# Mutating a minibinder against a RepL domain protein

The target was a plasmid replication protein RepL domain-containing protein from a marine metagenome.

Target sequence: MFNKFQLGTAPATLLANNKLSSDAALVLLKMMYKINRVNMVIGTPKTICEKSGMTLHDFHRGLRALKKSDFIRKYTKKEYMLNPDVMFNGNDKQYFIVKHMWETQTSRGLRRG

Starting binder sequence: MSKKKKKREIIFEVLKKAFSLLIELRETNGKKFEFTFDDEDEDEDEEEIDEETLMAKLKELEEEVKKKKNKKEVQAKVLKFIFSLVKF

This is the structural model for those sequences.
Amino acid sequence: MFNKFQLGTAPATLLANNKLSSDAALVLLKMMYKINRVNMVIGTPKTICEKSGMTLHDFHRGLRALKKSDFIRKYTKKEYMLNPDVMFNGNDKQYFIVKHMWETQTSRGLRRG
Amino acid sequence: MSKKKKKREIIFEVLKKAFSLLIELRETNGKKFEFTFDDEDEDEDEEEIDEETLMAKLKELEEEVKKKKNKKEVQAKVLKFIFSLVKF
Repeated sequence: MFNKFQLGTAPATLLANNKLSSDAALVLLKMMYKINRVNMVIGTPKTICEKSGMTLHDFHRGLRALKKSDFIRKYTKKEYMLNPDVMFNGNDKQYFIVKHMWETQTSRGLRRG
Repeated sequence: MSKKKKKREIIFEVLKKAFSLLIELRETNGKKFEFTFDDEDEDEDEEEIDEETLMAKLKELEEEVKKKKNKKEVQAKVLKFIFSLVKF
């Protein structure tokens, strides 16, 4: 079965132009490695940055930068979602599902409703 | 300076160069690199990679990019290399 893997150019462009910090790049790498089929990473900051050499302070600093760039959104202390336009692995049908989840999460009403 | 802090600096420098290779391989003005692979090759699980091996792999990829051949295959190799950095 062929999987269509997509990686957004925005993070690569920022990194190549020295506009993405070391902390942000490392957090992004860890998140990209750990996403599930709906582009969610399930884990605490400690478990996500395990073996990376990052302190929790470094992790949160990097995560803040990624959230500012809208590459990642935090749902709970244990749930993060990676922008499907930054990275996605699946077919077009699954992409539309994940993209819809991403778009509707920009409204706090969805999480609270 | 901890050894893990030095590794993070190496990972960051390698990551910058690897993403620069992806940018160089970009064929479209689109916002995404898109490729297909049949099976995800498993990295040799639990293989420890030292700095010299990592830099040698990076240099190998740089040479493949310069050849301007098999761009999609080379893109996949660069991407798998990027993900392998989590194990460094």

All structures and effects described here were predicted by computation, and none was measured in an experiment.

## Round 1: V86→G

With V86→G, the binder was predicted to bind more tightly, and this became the working design. The valine, in the binder's third helix, had rested against target L29 and Y33. Glycine gave up those contacts but made a backbone hydrogen bond to target K30, while binder L85 reached target L29 and binder K87 reached target Y33. Removing the side chain may have let the helix end settle closer.

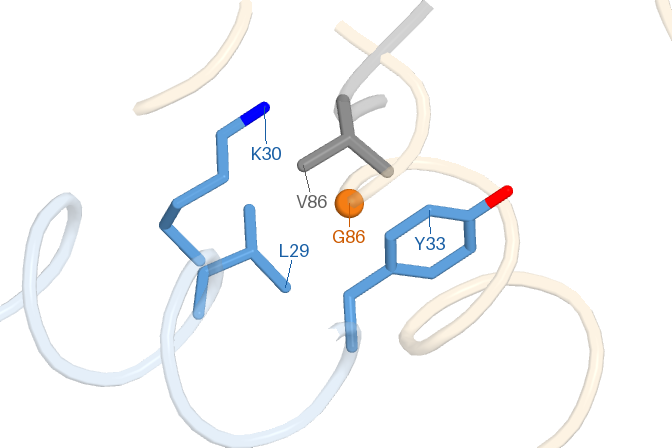
V86→G beside target L29, K30 and Y33, with the old side chain in gray, the new one in orange and target residues in blue. The close-ups each come from a single predicted structure, whose polar contacts are dashed; only those that persist from model to model count as bonds in the text.

## Round 2: F19→Y

The predicted effect of F19→Y was positive, and the mutation was kept. Both rings, projecting from the binder's first helix, lay against target L7, A12 and L15. Elsewhere, binder F37 gained contact with target K4 and binder I82 with target L7, while a few other contacts lapsed. The added hydroxyl had no evident partner, so the reason for the gain was unclear.

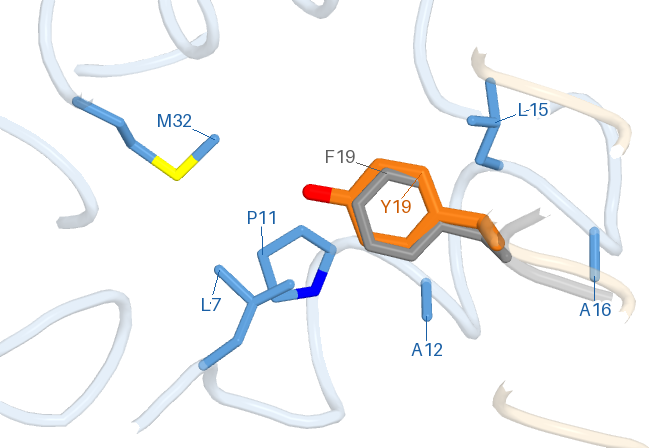
F19→Y among target L7, A12, L15 and their neighbors.

## Round 3: K4→Q + E34→R + F35→L

The modelled interface deteriorated with K4→Q + E34→R + F35→L. Binder position 4 still touched target G53. In the binder's first strand, R34 lost the glutamate's hydrogen bond to target Q6, while L35 kept both backbone pairing and side-chain contact with target F5. The lost bond or the smaller side chain at 35 could have contributed.

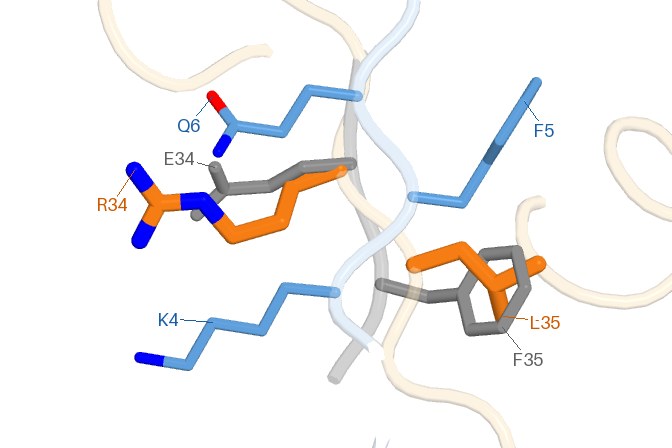
F35→L and E34→R beside target K4, F5 and Q6.

## Round 4: F88→Q

F88→Q was expected to hurt. The binder's last residue only grazed target K30 and K51 in either form, so local contacts explained little. Farther away, binder F33 lost touch with target A12, and binder F37 with target K4 and N89.

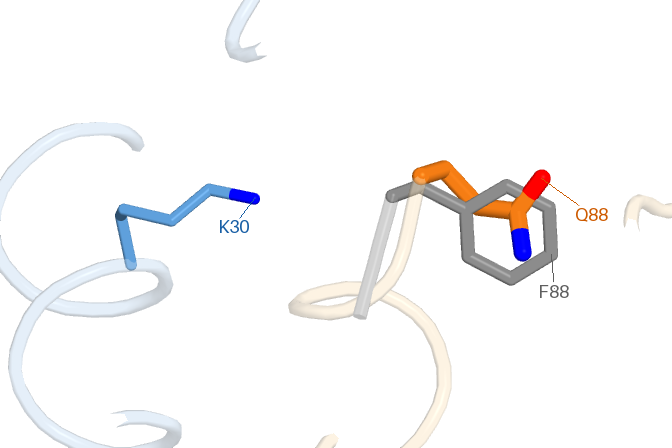
F88→Q near target K30.

## Round 5: K32→F

The K32→F variant was predicted to bind more weakly. This first-strand lysine had formed a hydrogen bond with target Q6 and a salt bridge with target D85. Phenylalanine lay against target Q6, G8 and D85 but could make neither polar interaction, and in this setting the ring apparently did not repay their loss.

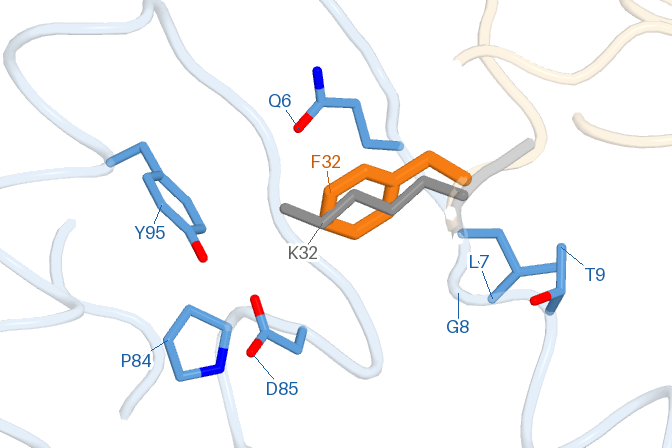
K32→F with nearby target residues, including Q6, G8 and D85.

## Round 6: F83→M

F83→M had a strongly negative predicted effect. From the binder's third helix, the ring had contacted target F5, Y33 and M87, whereas methionine only brushed F5. The binder shifted, and its R8 lost a salt bridge to target D58. A broad, rigid ring probably anchored this hydrophobic patch better than a flexible chain could.

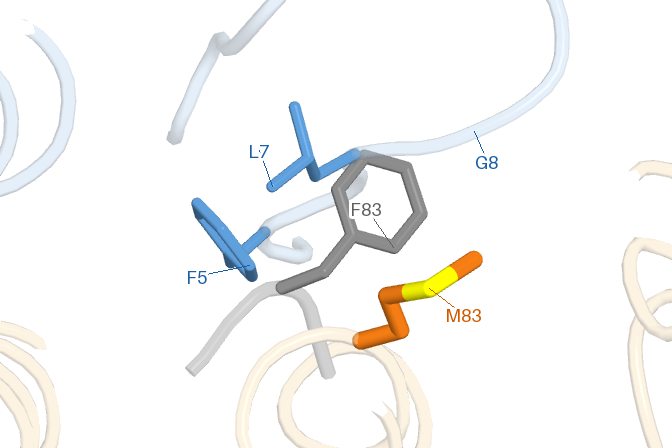
F83→M near target F5, L7 and G8, with the old binder superimposed on the new pose.

## Round 7: I11→F

After I11→F, the modelled interface deteriorated sharply. The isoleucine in the binder's first helix had nestled against target L26, but phenylalanine found no stable partner. Both are hydrophobic, which suggested that size and shape mattered here.

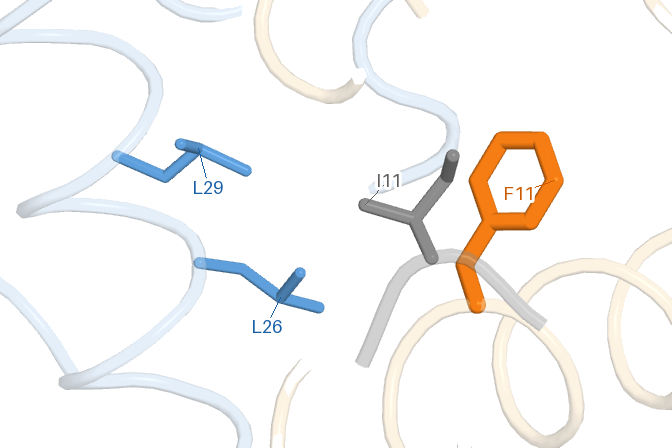
I11→F beside target L26 and L29.

## Round 8: K87→R

K87→R left predicted binding essentially unchanged and was not kept. Both long, positive side chains leaned on target Y33 from the end of the binder's third helix, consistent with a conservative swap.

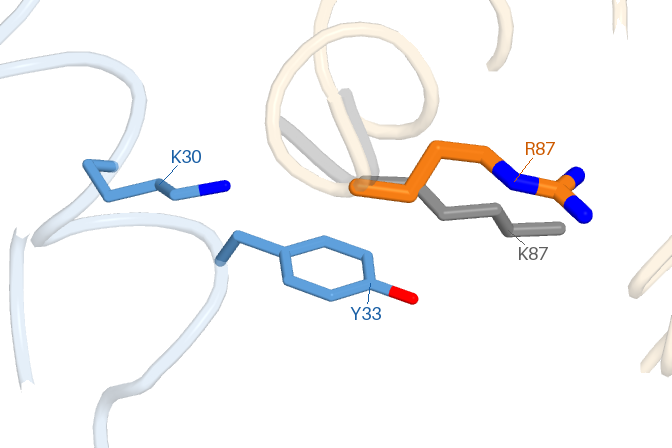
K87→R beside target K30 and Y33.

## Round 9: E34→H + K87→L + F88→R

Together, E34→H + K87→L + F88→R were expected to hurt considerably. Binder H34 still touched target Q6 but lacked the hydrogen bond, and binder L87 stayed against target Y33. Binder R88 made only glancing contact, bringing a positive charge near target K30. Binder I11 also lost target L26. No single mutation could be blamed.

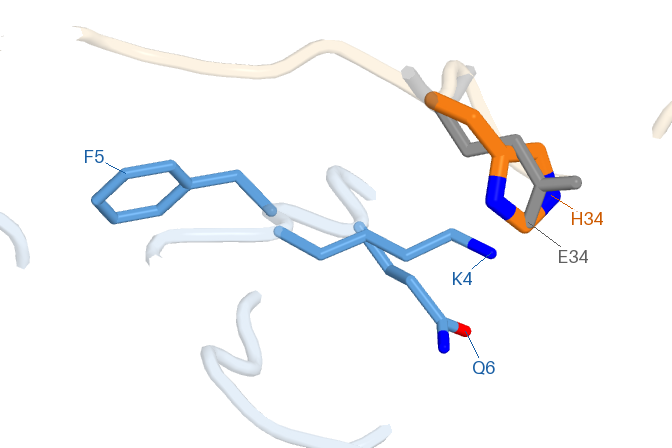
E34→H beside target K4, F5 and Q6.

## Round 10: I11→W + Y19→H + F37→L

The binder carrying I11→W + Y19→H + F37→L was predicted to bind far more weakly. It adopted a different pose: its W11 met target F5 and N89, and its H19 moved to the target helix bearing L26 and Y33. Binder F37 had paired its backbone with target N3 and touched K4, F5 and N89, whereas L37 ended up by target P11, L15 and N18. Reshaping several hydrophobic contacts at once probably undid the original fit.

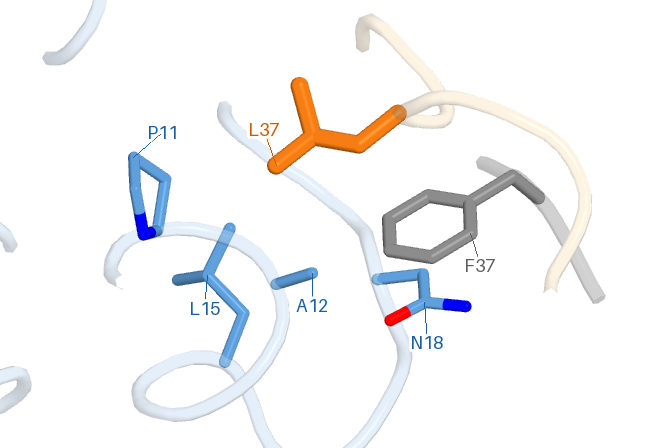
F37→L near target P11, A12, L15 and N18, with the old binder superimposed on the new pose.

## Round 11: R8→F + F37→Y + L79→Y

R8→F + F37→Y + L79→Y caused a large deterioration in the modelled interface. In the binder's first helix, F8 touched target L26 and M54 but could not replace arginine's salt bridges to target D23 and D58. Binder Y37 kept its backbone pairing with fewer side-chain contacts, and binder Y79 still met target F5 and L7. Leaving the acidic pair without a partner was a plausible cause, though it was not isolated.

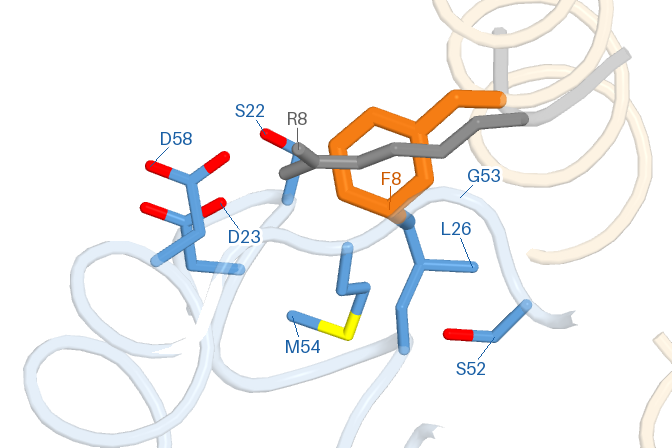
R8→F among target residues including D23, L26, M54 and D58.

## Round 12: I23→L + K32→F + K87→N

I23→L + K32→F + K87→N was expected to help, and all three mutations entered the working design. Binder L23 kept the first helix's contact with target A12, and binder N87 added a hydrogen bond to target Y33. Binder F32 spread across target Q6, L7, G8 and D85, while neighboring binder K31 took over the salt bridge to D85, despite coming close to the like charge of target K99.

K32→F alone had been unfavorable in round 5. The replacement salt bridge may have offset its cost here, but the gain could be credited only to the combination.

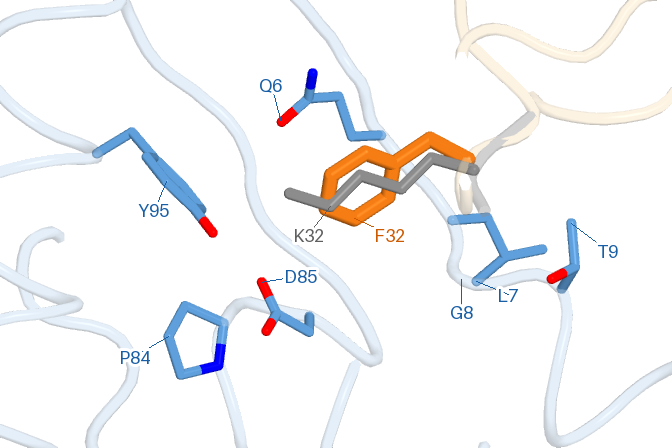
K32→F with surrounding target residues, including Q6, L7, G8 and D85.

## Round 13: F35→V

The predicted effect of F35→V was negative. Valine preserved the binder strand's backbone pairing and contact with target F5, but binder F37 lost side-chain contact with target N3, K4 and N89. The larger ring may have helped seat this stretch, a reading that also fit the leucine variant in round 3.

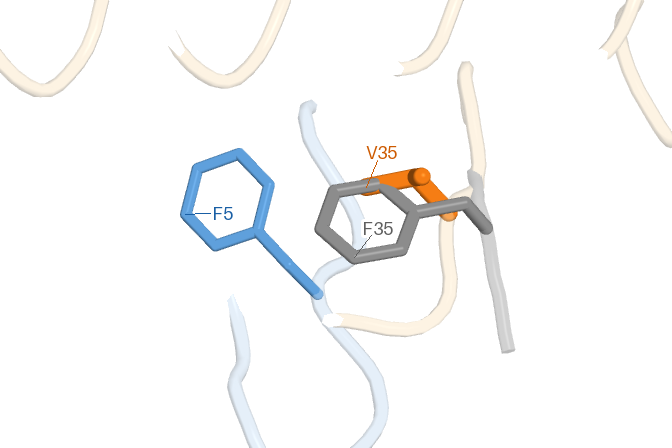
F35→V beside target F5.

## Round 14: D45→F

D45→F was expected neither to help nor to hurt, and it was dropped. The aspartate sat in a binder loop without lasting target contact, and phenylalanine merely skimmed target Y33. The ring probably buried too little surface to matter.

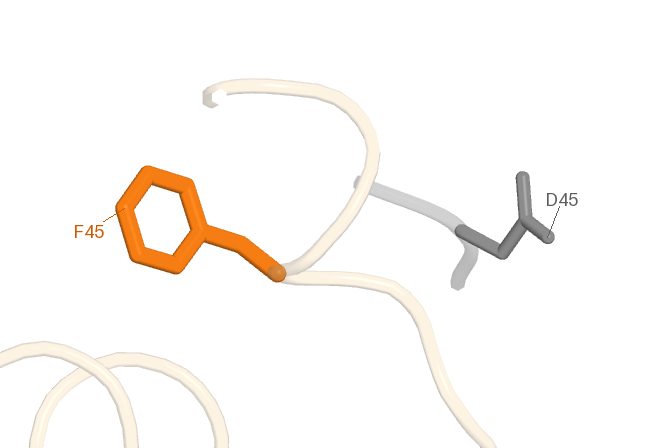
D45→F with the old binder superimposed on the new pose and no target residue near enough to draw.

## Round 15: D38→V + L79→V + F83→E

With D38→V + L79→V + F83→E, predicted binding was much weaker. No reliable pose emerged, so the new contacts could not be read. Binder D38 had been a peripheral loop residue, but binder L79 had covered target F5 and L7 next to F83. Shrinking L79 and placing a charge at 83 likely disrupted this hydrophobic cluster, in keeping with round 6.

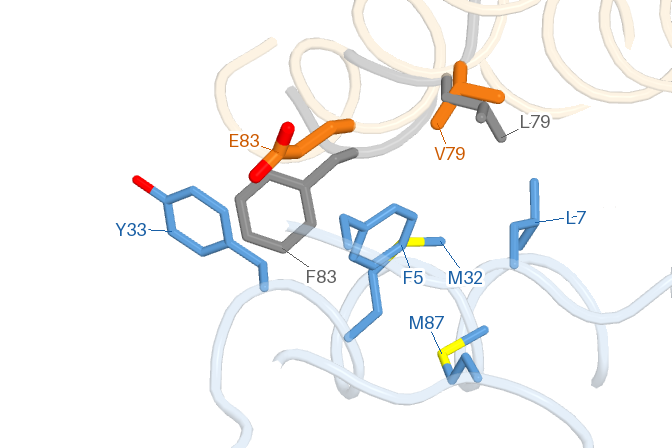
F83→E and L79→V with target F5, L7, M32, Y33 and M87.

## Round 16: F12→Q + L15→R + Y19→N

The modelled interface deteriorated greatly under F12→Q + L15→R + Y19→N. On the binder's first helix, F12 had touched target L15, S22, A25 and L26; binder L15 had met target A25 and L29; and binder Y19 had covered target L7, A12 and L15. None of the polar replacements held a contact, and the pose changed. This largely nonpolar target surface probably offered them little in return for shedding water.

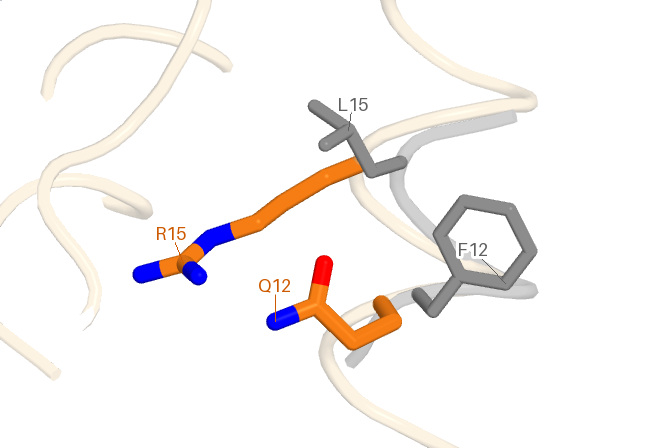
F12→Q and L15→R with the old binder superimposed on the new pose and no target residue near enough to draw.

## Round 17: L85→M

L85→M had a roughly neutral predicted effect, so leucine stayed. Either side chain reached target L29 from the binder's third helix, suggesting that this site tolerated similarly sized hydrophobic residues.

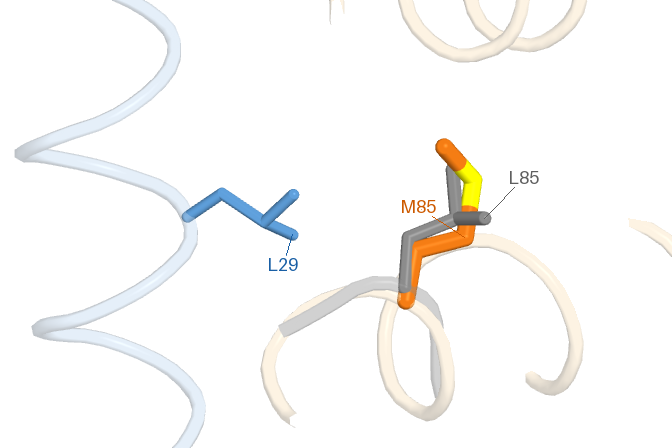
L85→M beside target L29.

## Round 18: Y19→F + F32→K + F88→L

The Y19→F + F32→K + F88→L variant was predicted to bind much more weakly. Binder F19 retained the tyrosine's contacts, but binder K32 touched only target Q6, and binder K31 lost its salt bridge to target D85.

Binder F88 had been well engaged in the working design, contacting target L26, L29, K30, S52 and M54, with a backbone hydrogen bond to K30. Leucine hardly reached the surface. Any of these losses, or the reversal of round 2, could have contributed.

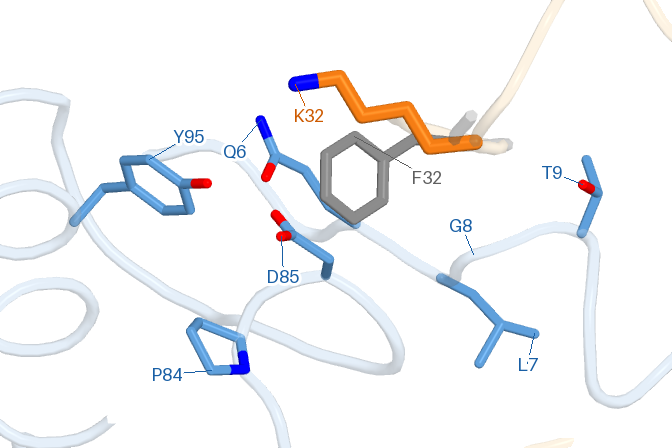
F32→K with nearby target residues, including Q6, L7, G8 and D85.

## Round 19: F12→K + F35→Y + D39→N

F12→K + F35→Y + D39→N was expected to hurt badly. The binder could not be placed with any certainty. Its F35 had paired with target F5, and its loop residue D39 had hydrogen-bonded to target N3. Putting a charge into the hydrophobic site of binder F12 seemed the likeliest problem, although the mutations were not separated.

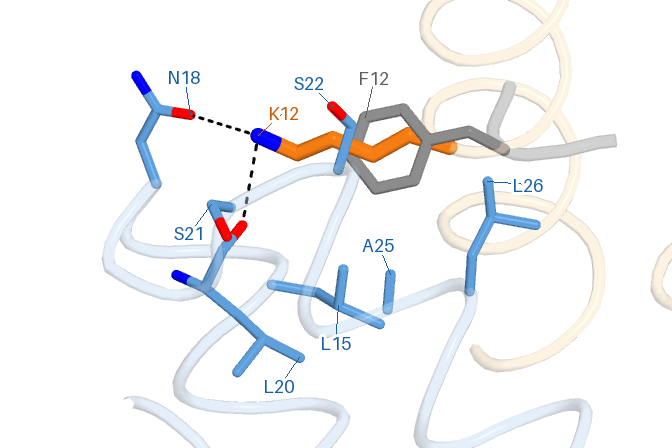
F12→K among target residues including L15, S22, A25 and L26.

## The final design

The best design came from round 12 and carried F19→Y + I23→L + K32→F + V86→G + K87→N. Its interface was modelled with confidence, and it was predicted to bind far more tightly than the starting binder.

Final binder sequence: MSKKKKKREIIFEVLKKAYSLLLELRETNGKFFEFTFDDEDEDEDEEEIDEETLMAKLKELEEEVKKKKNKKEVQAKVLKFIFSLGNF

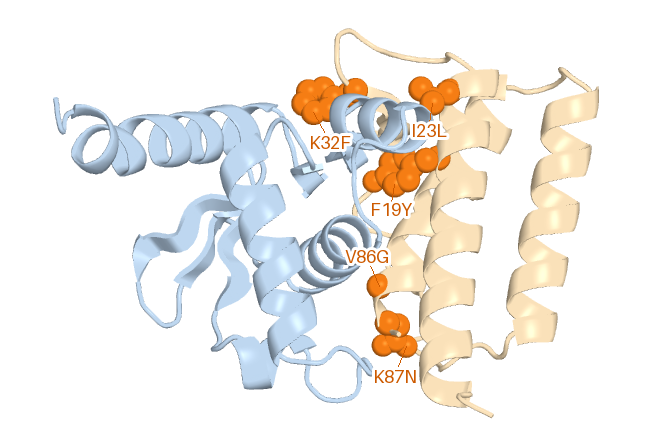
The whole final complex, with the target in pale blue, the binder in pale orange and side chains that differ from the start as orange spheres.

## What this target wants from a binder

On the binder's first helix, the predictions favored a hydrophobic face of I11, F12, L15, Y19 and L23 against the target surface around A12, L15, A25, L26 and L29. Beside it, binder R8 supplied a positive charge for target D23 and D58.

Along the binder's first strand, they favored backbone pairing with target N3, F5 and L7, phenylalanines at binder 35 and 37, and binder E34 hydrogen-bonded to target Q6. A ring at binder 32 was favored only alongside L23 and N87, in a design where binder K31 paired with target D85.

On the third helix, they favored binder L79 and especially the F83 ring against target F5, leucine or methionine at 85, and glycine at 86. The best design finished with binder N87 hydrogen-bonded to target Y33 and binder F88 against target L26, L29 and M54.

The predictions argued against a bulky ring at binder 11, smaller side chains at 35 and replacing the rings at 83 or 88. Combined mutations also argued, less directly, against making the hydrophobic faces polar or removing the charge of binder R8.